Scientist: The surface this antibody Fv covers is a largely hydrophobic, partly helical patch beside an acidic loop, on a DUF2442 domain-containing protein from the Terrabacteria group.

The target is: MLIQDVSTDDDTLTVDLSDGRSIAAPLAWYPRLWHGTPDERSRWRLIGSGQGIHWPDLDEDISLEGLILGRPSNESQKSLNRWLSARSHSASS

The starting binder is: VH: QVQLVQSGAEVKKPGASVKVSCKGSGYTFEDYFMHWVRQAPGQRLEWIGEIFIGFGLIKYNQKFKGRVTLTVDISASTAYMELSSLRSEDTAVYYCARSVAAEFIKLDIWGQGTLVTVSS VL: DVVMTQSPLSLPVTPGEPASISCRSSQSLLISNGTNGLNWYLQKPGQSPQLLIYGASNRASGVPDRFSGSGSGTDFTLKISRVEAEDVGVYYCMQSYQSPRTFGQGTKVEIK

Structure prediction before any mutation:
């Protein structure tokens, strides 16, 4: 069972699987996706032979196993705040 | 038993602020969204905003831009909605409601409502 | 903003008869996973709203099976197969497809 397609809206991450099923998770479970623009979220690549997803603009990875098990991001608030600060400086320049 | 209990009714003058609290019990508070919805007399329900409690991620209805602030105190299992620069048309019952499902944003448990009256 | 339009706005009913409430959205509420971001709530007189239907067609816990939801995309229907006296109140559809979340005008169901 492999990831075939990935889509987001403002609330939801949706992942389509090779067996025809789809998994949906709250976008808010993945703060870097939540803070990303639609364009940044649309630029994704499969990793791990279809077992994971990478967003290069957000430096975020999500595994198929984590999606099936319903695991939100375990990123610390400190790590997220550092990333947000770096991102804010880039946007203002 | 899952329950949301809100603070009591408020009477305010135009230009003042109000802060309504919503205390959750019977569940893991930080795993859920908290939504705020109001209902002016005889009017439809109006969504104010939402916060995902665990990461403090907030969306506001742009209608209230600059006037509403959502906050949480996870240790007290309490969410807050503050509305500033009150006008008479802000007179309404204010509800908190939680949701868990991303793809549906279903508001499955609601607080009892807090009447806020704005009068000159 | 997604505009939600309900009809009728007032629905007097005879107990035991069916009732049907329509909700239309100004844009599709169909999510890419095949579900719809459309929920139904009942606000009984003097009470907070309560969830009836989520995802257009799924009954919430404790909701009697006389309530059913259907529809997809922009057109949705709530049906009550046999109205009971306890079903009086205002019924709202709500779109959860995008921010801001928006409600219909409400349909007041009352016994005639």
């Amino acid at each position: 069972m492999l990831i075939q397609d990935v889509s987001t809206d403002d609330d939801t991450l949706t992942v389509d699987l090779s067996d025809g099923r789809s998994i949906a998770a709250p976008l808010a479970w993945y703060p870097r996706l939540w803070h990303g623009t639609p364009d940044e979220r649309s630029r994704w690549r499969l990793i791990g032979s279809g077992q994971g997803i990478h967003w290069p603009d957000l430096d975020e990875d999500i595994s198929l196993e984590g999606l099936i098990l319903g695991r939100p991001s375990n990123e610390s608030q400190k790590s997220l705040n550092r990333w947000l600060s770096a991102r804010s400086h880039s946007a203002s320049s | 038993q899952v329950q949301l209990v809100q603070s009591g009714a408020e009477v305010k003058k135009p230009g003042a602020s109000v802060k309504v609290s919503c205390k959750g019990s019977g569940y893991t508070f930080e795993d859920y969204f908290m939504h705020w919805v109001r209902q002016a007399p005889g009017q439809r329900l109006e969504w104010i905003g939402e916060i995902f409690i665990g990461f403090g991620l907030i969306k506001y209805n742009q209608k209230f831009k600059g006037r509403v602030t959502l906050t949480v105190d996870i240790s007290a299992s309490t969410a807050y909605m503050e509305l500033s620069s009150l006008r008479s048309e802000d007179t309404a019952v204010y509800y908190c409601a939680r949701s868990v499902a991303a793809e549906f944003i279903k508001l499955d448990i609601w607080g009892q409502g807090t009447l806020v009256t704005v009068s000159s | 903003d997604v505009v939600m339009t309900q009809s009728p706005l007032s629905l007097p009913v005879t107990p035991g008869e069916p009732a049907s409430i329509s909700c239309r959205s100004s844009q599709s509420l169909l999510i890419s996973n095949g579900t719809n971001g459309l929920n139904w709530y009942l606000q009984k007189p003097g009470q907070s709203p309560q969830l009836l239907i989520y995802g257009a067609s799924n009954r919430a816990s404790g909701v009697p099976d006389r309530f059913s939801g259907s529809g997809s995309g922009t057109d949705f229907t709530l049906k009550i197969s046999r109205v009971e006296a306890e079903d009086v109140g205002v019924y709202y559809c709500m779109q959860s497809y995008q921010s801001p979340r928006t409600f219909g005008q409400g349909t007041k169901v009352e016994i005639k």

Numbering is sequential along each chain. H: and L: mark the binder's heavy and light chains, and target residues have no prefix. How do the two proteins meet?

Colleague: Every structure and outcome here is computed, and none is an experimental measurement. CDR-H2 lays H:F52, H:F55 and H:L57 across A28, W29, P31 and W34, with H:F33 alongside. H:K59 and L:R101 form salt bridges with D11, which also lies near the like-charged H:E50.

Scientist: Call the best design at any point the template. The first step is H:L57V, at a leucine resting on A28, P31 and W34. What happens?

Colleague: It ranks lower, and its position on the target is uncertain. Valine is a carbon shorter and may not span those residues.

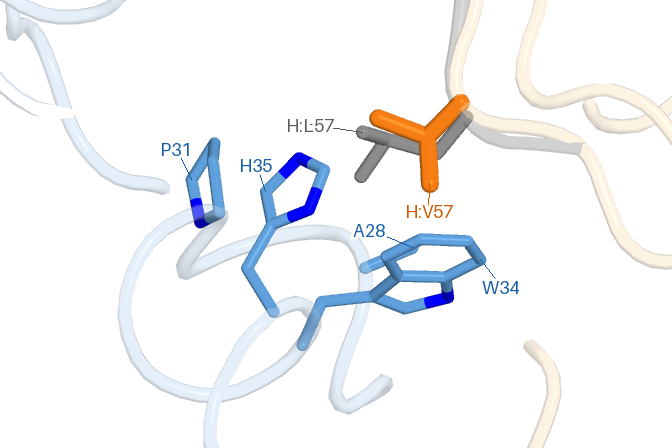
H:L57V overlaid on the template's pose near A28, P31, W34 and H35, with the old side chain gray, the new one orange and target residues blue. Throughout, dashed lines are the polar contacts of just the one model drawn; the text counts only contacts that most of the models share.

Scientist: And H:L57I, facing the same three residues?

Colleague: That is a poorer predicted binder too, with no reliable placement. Isoleucine matches leucine in size but branches nearer the backbone, so shape probably matters.

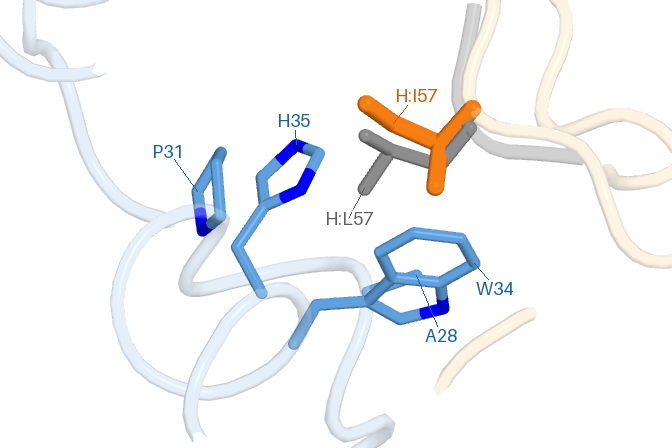
H:L57I overlaid on the template's pose, with A28, P31, W34 and H35.

Scientist: In CDR-L1, L:S32 hydrogen-bonds to S7. What about L:S32I?

Colleague: It is predicted to bind worse. The new contacts are unclear, but isoleucine has no hydroxyl, and losing that hydrogen bond is a plausible cost.

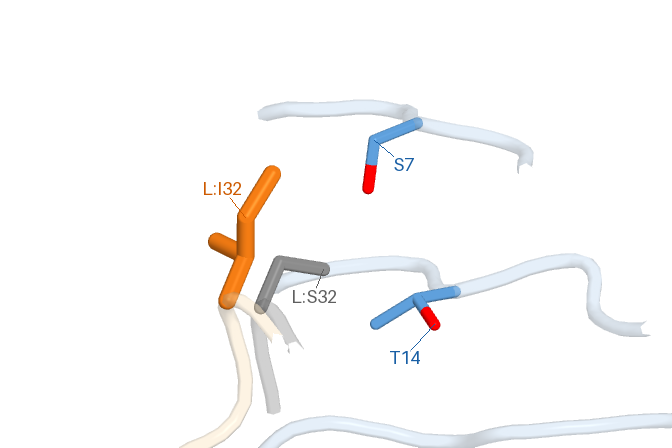
L:S32I overlaid on the template's pose, with S7 and T14.

Scientist: H:F55L replaces a ring lying against W29, P31 and S73. How does it fare?

Colleague: It ranks lower, without a dependable pose. Leucine may be a poor substitute for a flat aromatic face against tryptophan and proline. The starting design remains the template.

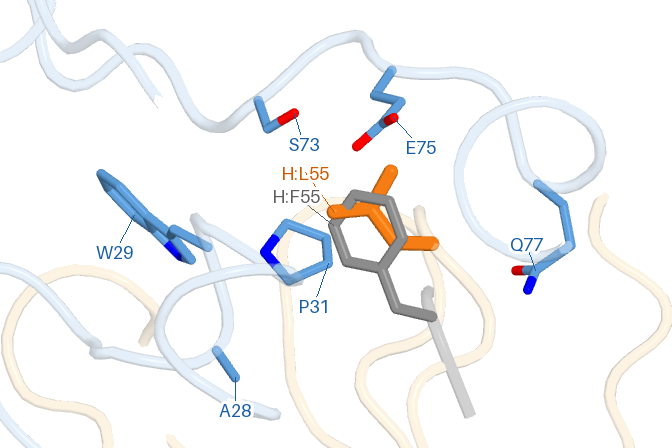
H:F55L with A28, W29, P31, S73, E75 and Q77.

Scientist: H:A101, in CDR-H3, has no consistent contact with the target. What does H:A101P do?

Colleague: It ranks higher and becomes the template. The proline grazes P26 and W29, while H:F33 loses its contact with P26. Proline restricts the backbone, so it may steady the loop while adding a little nonpolar surface.

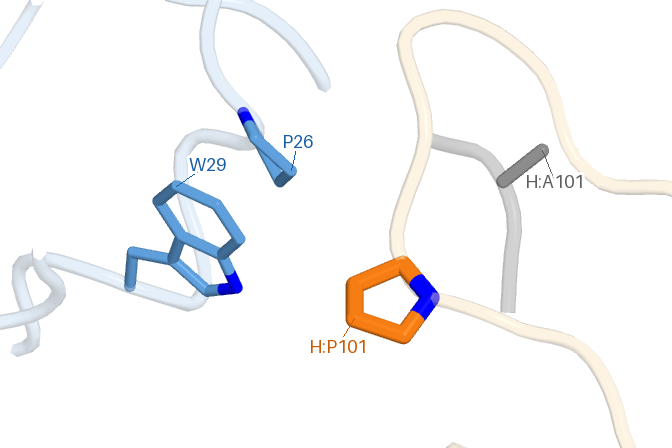
H:A101P with P26 and W29, the earlier binder overlaid on the new pose.

Scientist: H:F52 now sits against A28. What comes of H:F52L?

Colleague: A far poorer predicted binder, which cannot be placed with confidence. Alanine offers only a methyl group, and covering it may take the reach of the ring.

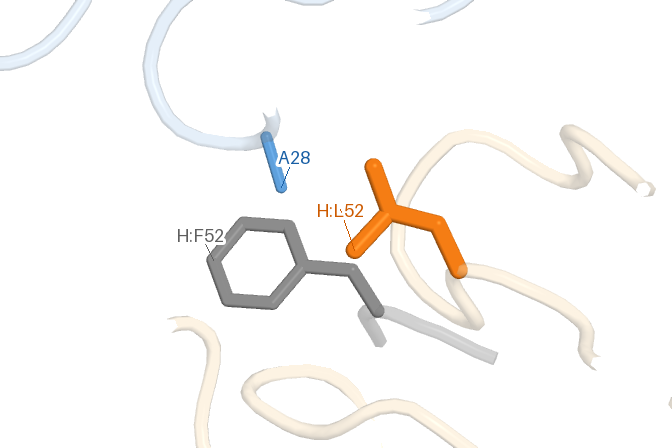
H:F52L beside A28.

Scientist: L:I31K changes a CDR-L1 residue with no lasting target contact. How does that compare?

Colleague: It is predicted to bind better, and the edit is kept. The lysine lightly touches D9, D11 and T12, while H:L57 loses contact with P31. A positive charge probably suits this acidic stretch, even without a salt bridge.

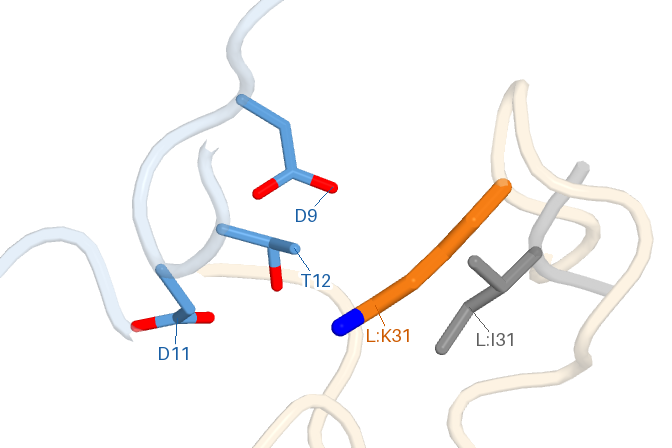
L:I31K with D9, D11 and T12.

Scientist: Back in CDR-H2, H:G56 makes no regular contact either. What about H:G56I?

Colleague: This ranks higher and joins the template. Isoleucine only brushes Q77. It might limit the loop's flexibility, but so slight a contact explains little.

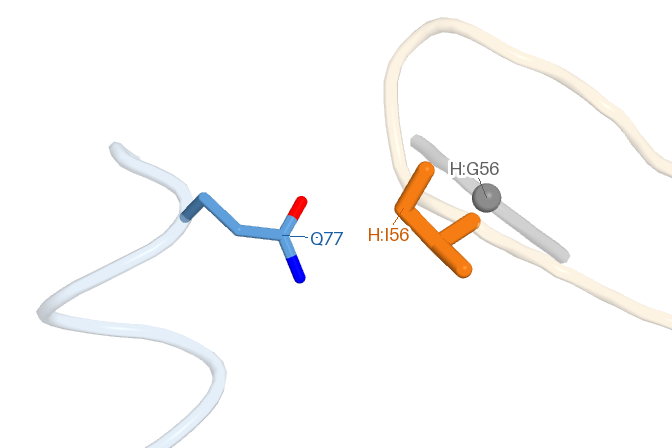
H:G56I beside Q77.

Scientist: H:F33Q changes the CDR-H1 ring that rests on A28. What is the result?

Colleague: It ranks lower. Glutamine keeps no stable contact, and its polar amide is probably a poor partner for alanine's methyl group.

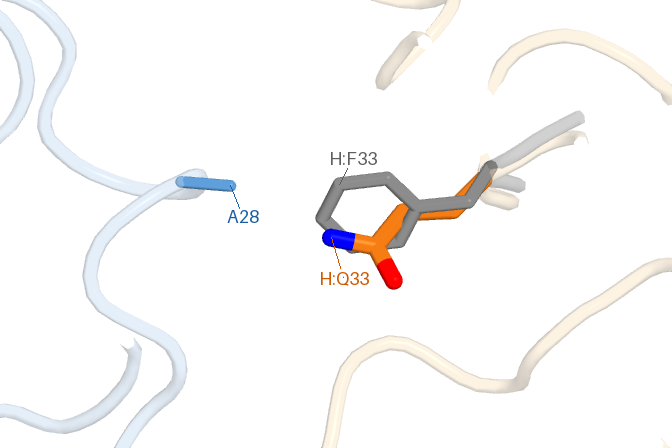
H:F33Q beside A28.

Scientist: In the current template, H:L57 meets P31 again, along with A28, W34 and H35. How does H:L57Y do?

Colleague: It is predicted to bind far worse, and no trustworthy pose emerges. Tyrosine may be too bulky and rigid for the space leucine fills.

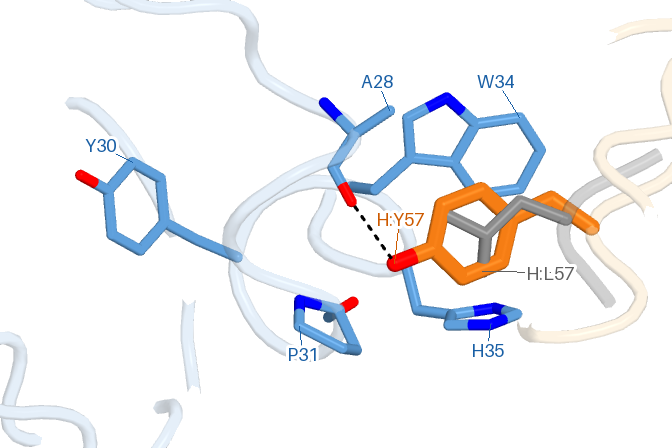
H:L57Y with A28, Y30, P31, W34 and H35.

Scientist: What does H:F55L do on this template, where the ring contacts L80 as well as W29, P31 and S73?

Colleague: It ranks far lower, with its placement unresolved. The same edit losing in two backgrounds suggests that the ring itself matters.

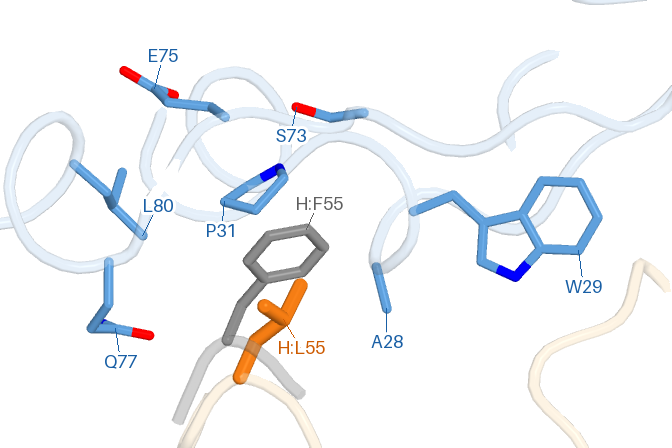
H:F55L with A28, W29, P31, S73, E75, Q77 and L80.

Scientist: And H:L57M, at the leucine nestled among A28, P31, W34 and H35?

Colleague: That is a far poorer predicted binder, and its contacts cannot be assigned reliably. Methionine is hydrophobic but unbranched and more flexible. Taken with valine, isoleucine and tyrosine, it suggests that this site selects leucine's particular shape.

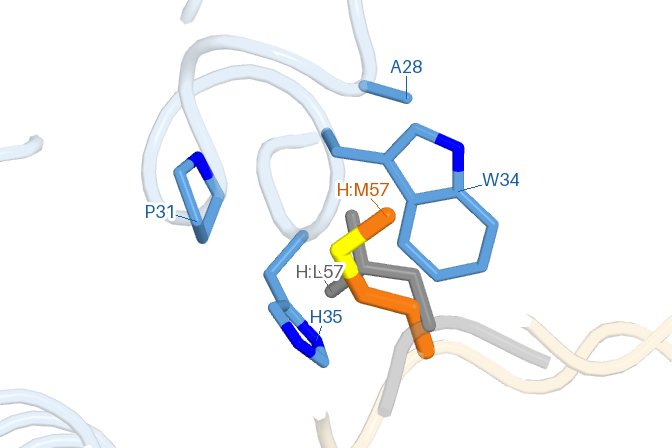
H:L57M with A28, P31, W34 and H35.

Scientist: H:P101 now lies against P26 and W29. What follows from H:P101V?

Colleague: The design ranks far lower. Valine keeps P26 but loses W29, and H:L57 loses H35. Since proline also outranks alanine, its ring probably supplies a fit or loop shape that neither reproduces.

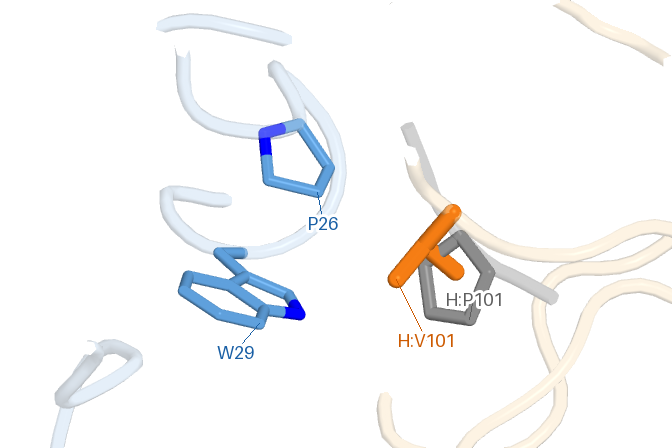
H:P101V with P26 and W29.

Scientist: H:G54, in CDR-H2, just skims Q77. What about H:G54K?

Colleague: It is a better predicted binder and becomes the template. Lysine also only skims Q77, so the contacts do not explain the gain. Attraction to the target's overall negative charge is one possibility.

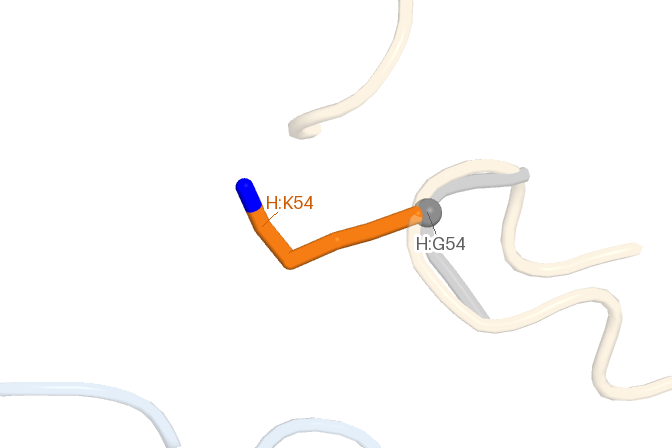
H:G54K, with no target residue close enough to be drawn.

Scientist: H:E30T changes a CDR-H1 residue with no persistent target contact. Where does it rank?

Colleague: About level with the template, which stays as it is. Threonine does not engage the target either, so removing a negative charge here seems to matter little.

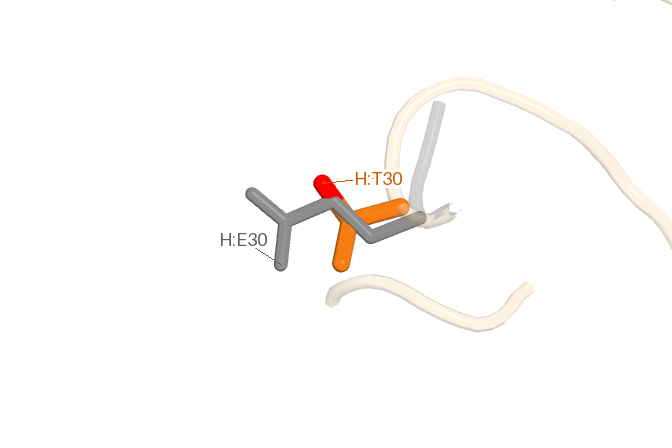
H:E30T, with no target residue near enough to show.

Scientist: What happens with H:F55S, where the ring currently covers W29, P31 and S73?

Colleague: It is predicted to bind far worse. Serine makes only glancing contact with P31, Q77 and L80, and a new contact between H:I105 and D11 does not compensate. As with leucine, the missing aromatic surface is the likely cause.

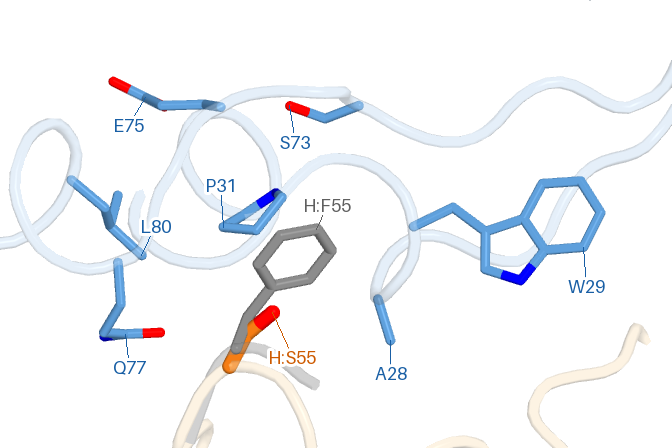
H:F55S with A28, W29, P31, S73, E75, Q77 and L80.

Scientist: And H:F33I, at the ring touching A28?

Colleague: It ranks far lower. Isoleucine, like glutamine, fails to hold a target contact. Being hydrophobic is apparently not enough without phenylalanine's length or flat shape.

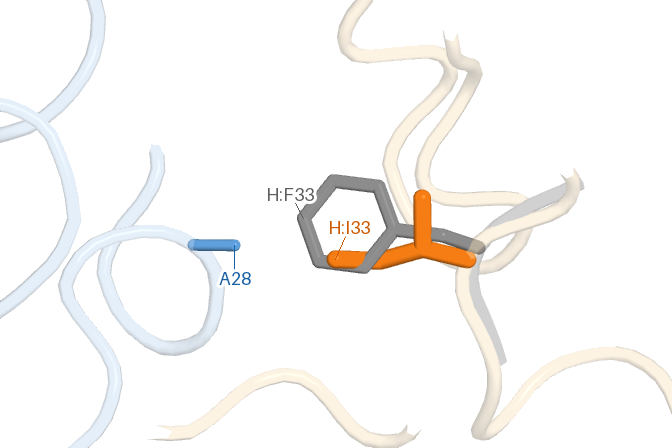
H:F33I beside A28.

Scientist: L:K31 now makes only faint contact with T12. What does L:K31H do?

Colleague: It is predicted to bind about as well, so lysine stays. Histidine grazes D9. Because histidine is mostly uncharged at neutral pH, the earlier gain over isoleucine may owe as much to polarity as to charge.

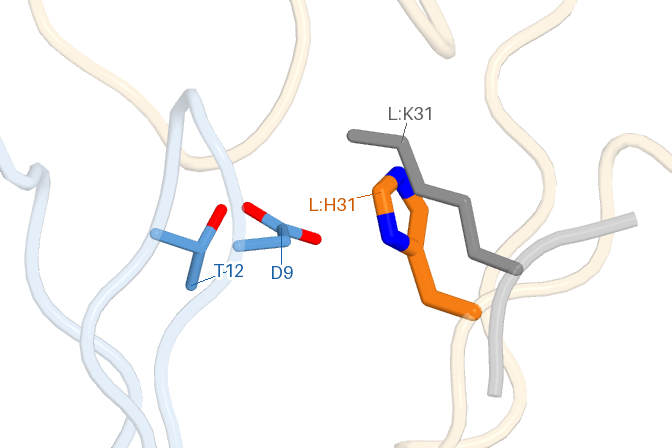
L:K31H with D9 and T12.

Scientist: Which design is best overall?

Colleague: The one carrying H:G54K, H:G56I, H:A101P and L:I31K. It ranks far higher than the start, and its interface is predicted with confidence.

Its sequence is: VH: QVQLVQSGAEVKKPGASVKVSCKGSGYTFEDYFMHWVRQAPGQRLEWIGEIFIKFILIKYNQKFKGRVTLTVDISASTAYMELSSLRSEDTAVYYCARSVPAEFIKLDIWGQGTLVTVSS VL: DVVMTQSPLSLPVTPGEPASISCRSSQSLLKSNGTNGLNWYLQKPGQSPQLLIYGASNRASGVPDRFSGSGSGTDFTLKISRVEAEDVGVYYCMQSYQSPRTFGQGTKVEIK

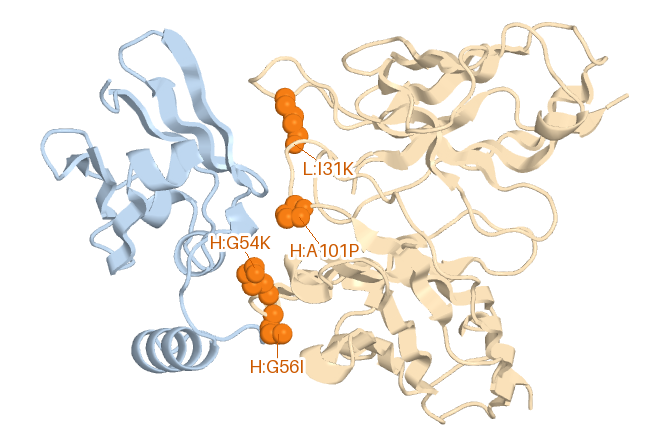
The final complex, with the target pale blue, the binder pale orange and side chains that differ from the start as orange spheres.

Scientist: So what does this target want from a binder?

Colleague: The predictions favor closely fitted hydrophobic side chains over the helical patch. That means phenylalanines at H:F33 and H:F52 against A28, another at H:F55 against W29, P31 and S73, and leucine at H:L57 among A28, P31, W34 and H35. The proline H:P101 covers P26 and W29. H:K59 and L:R101 pair with D11, though no step tests them.

Around the rim, the predictions favor lysine or histidine at L:31 near the aspartates, and lysine at H:54 and isoleucine at H:56 over glycine. They argue against trading the three rings for aliphatic or polar side chains, replacing H:L57 even with a close relative, using alanine or valine at H:101, or exchanging the serine at L:32 for isoleucine.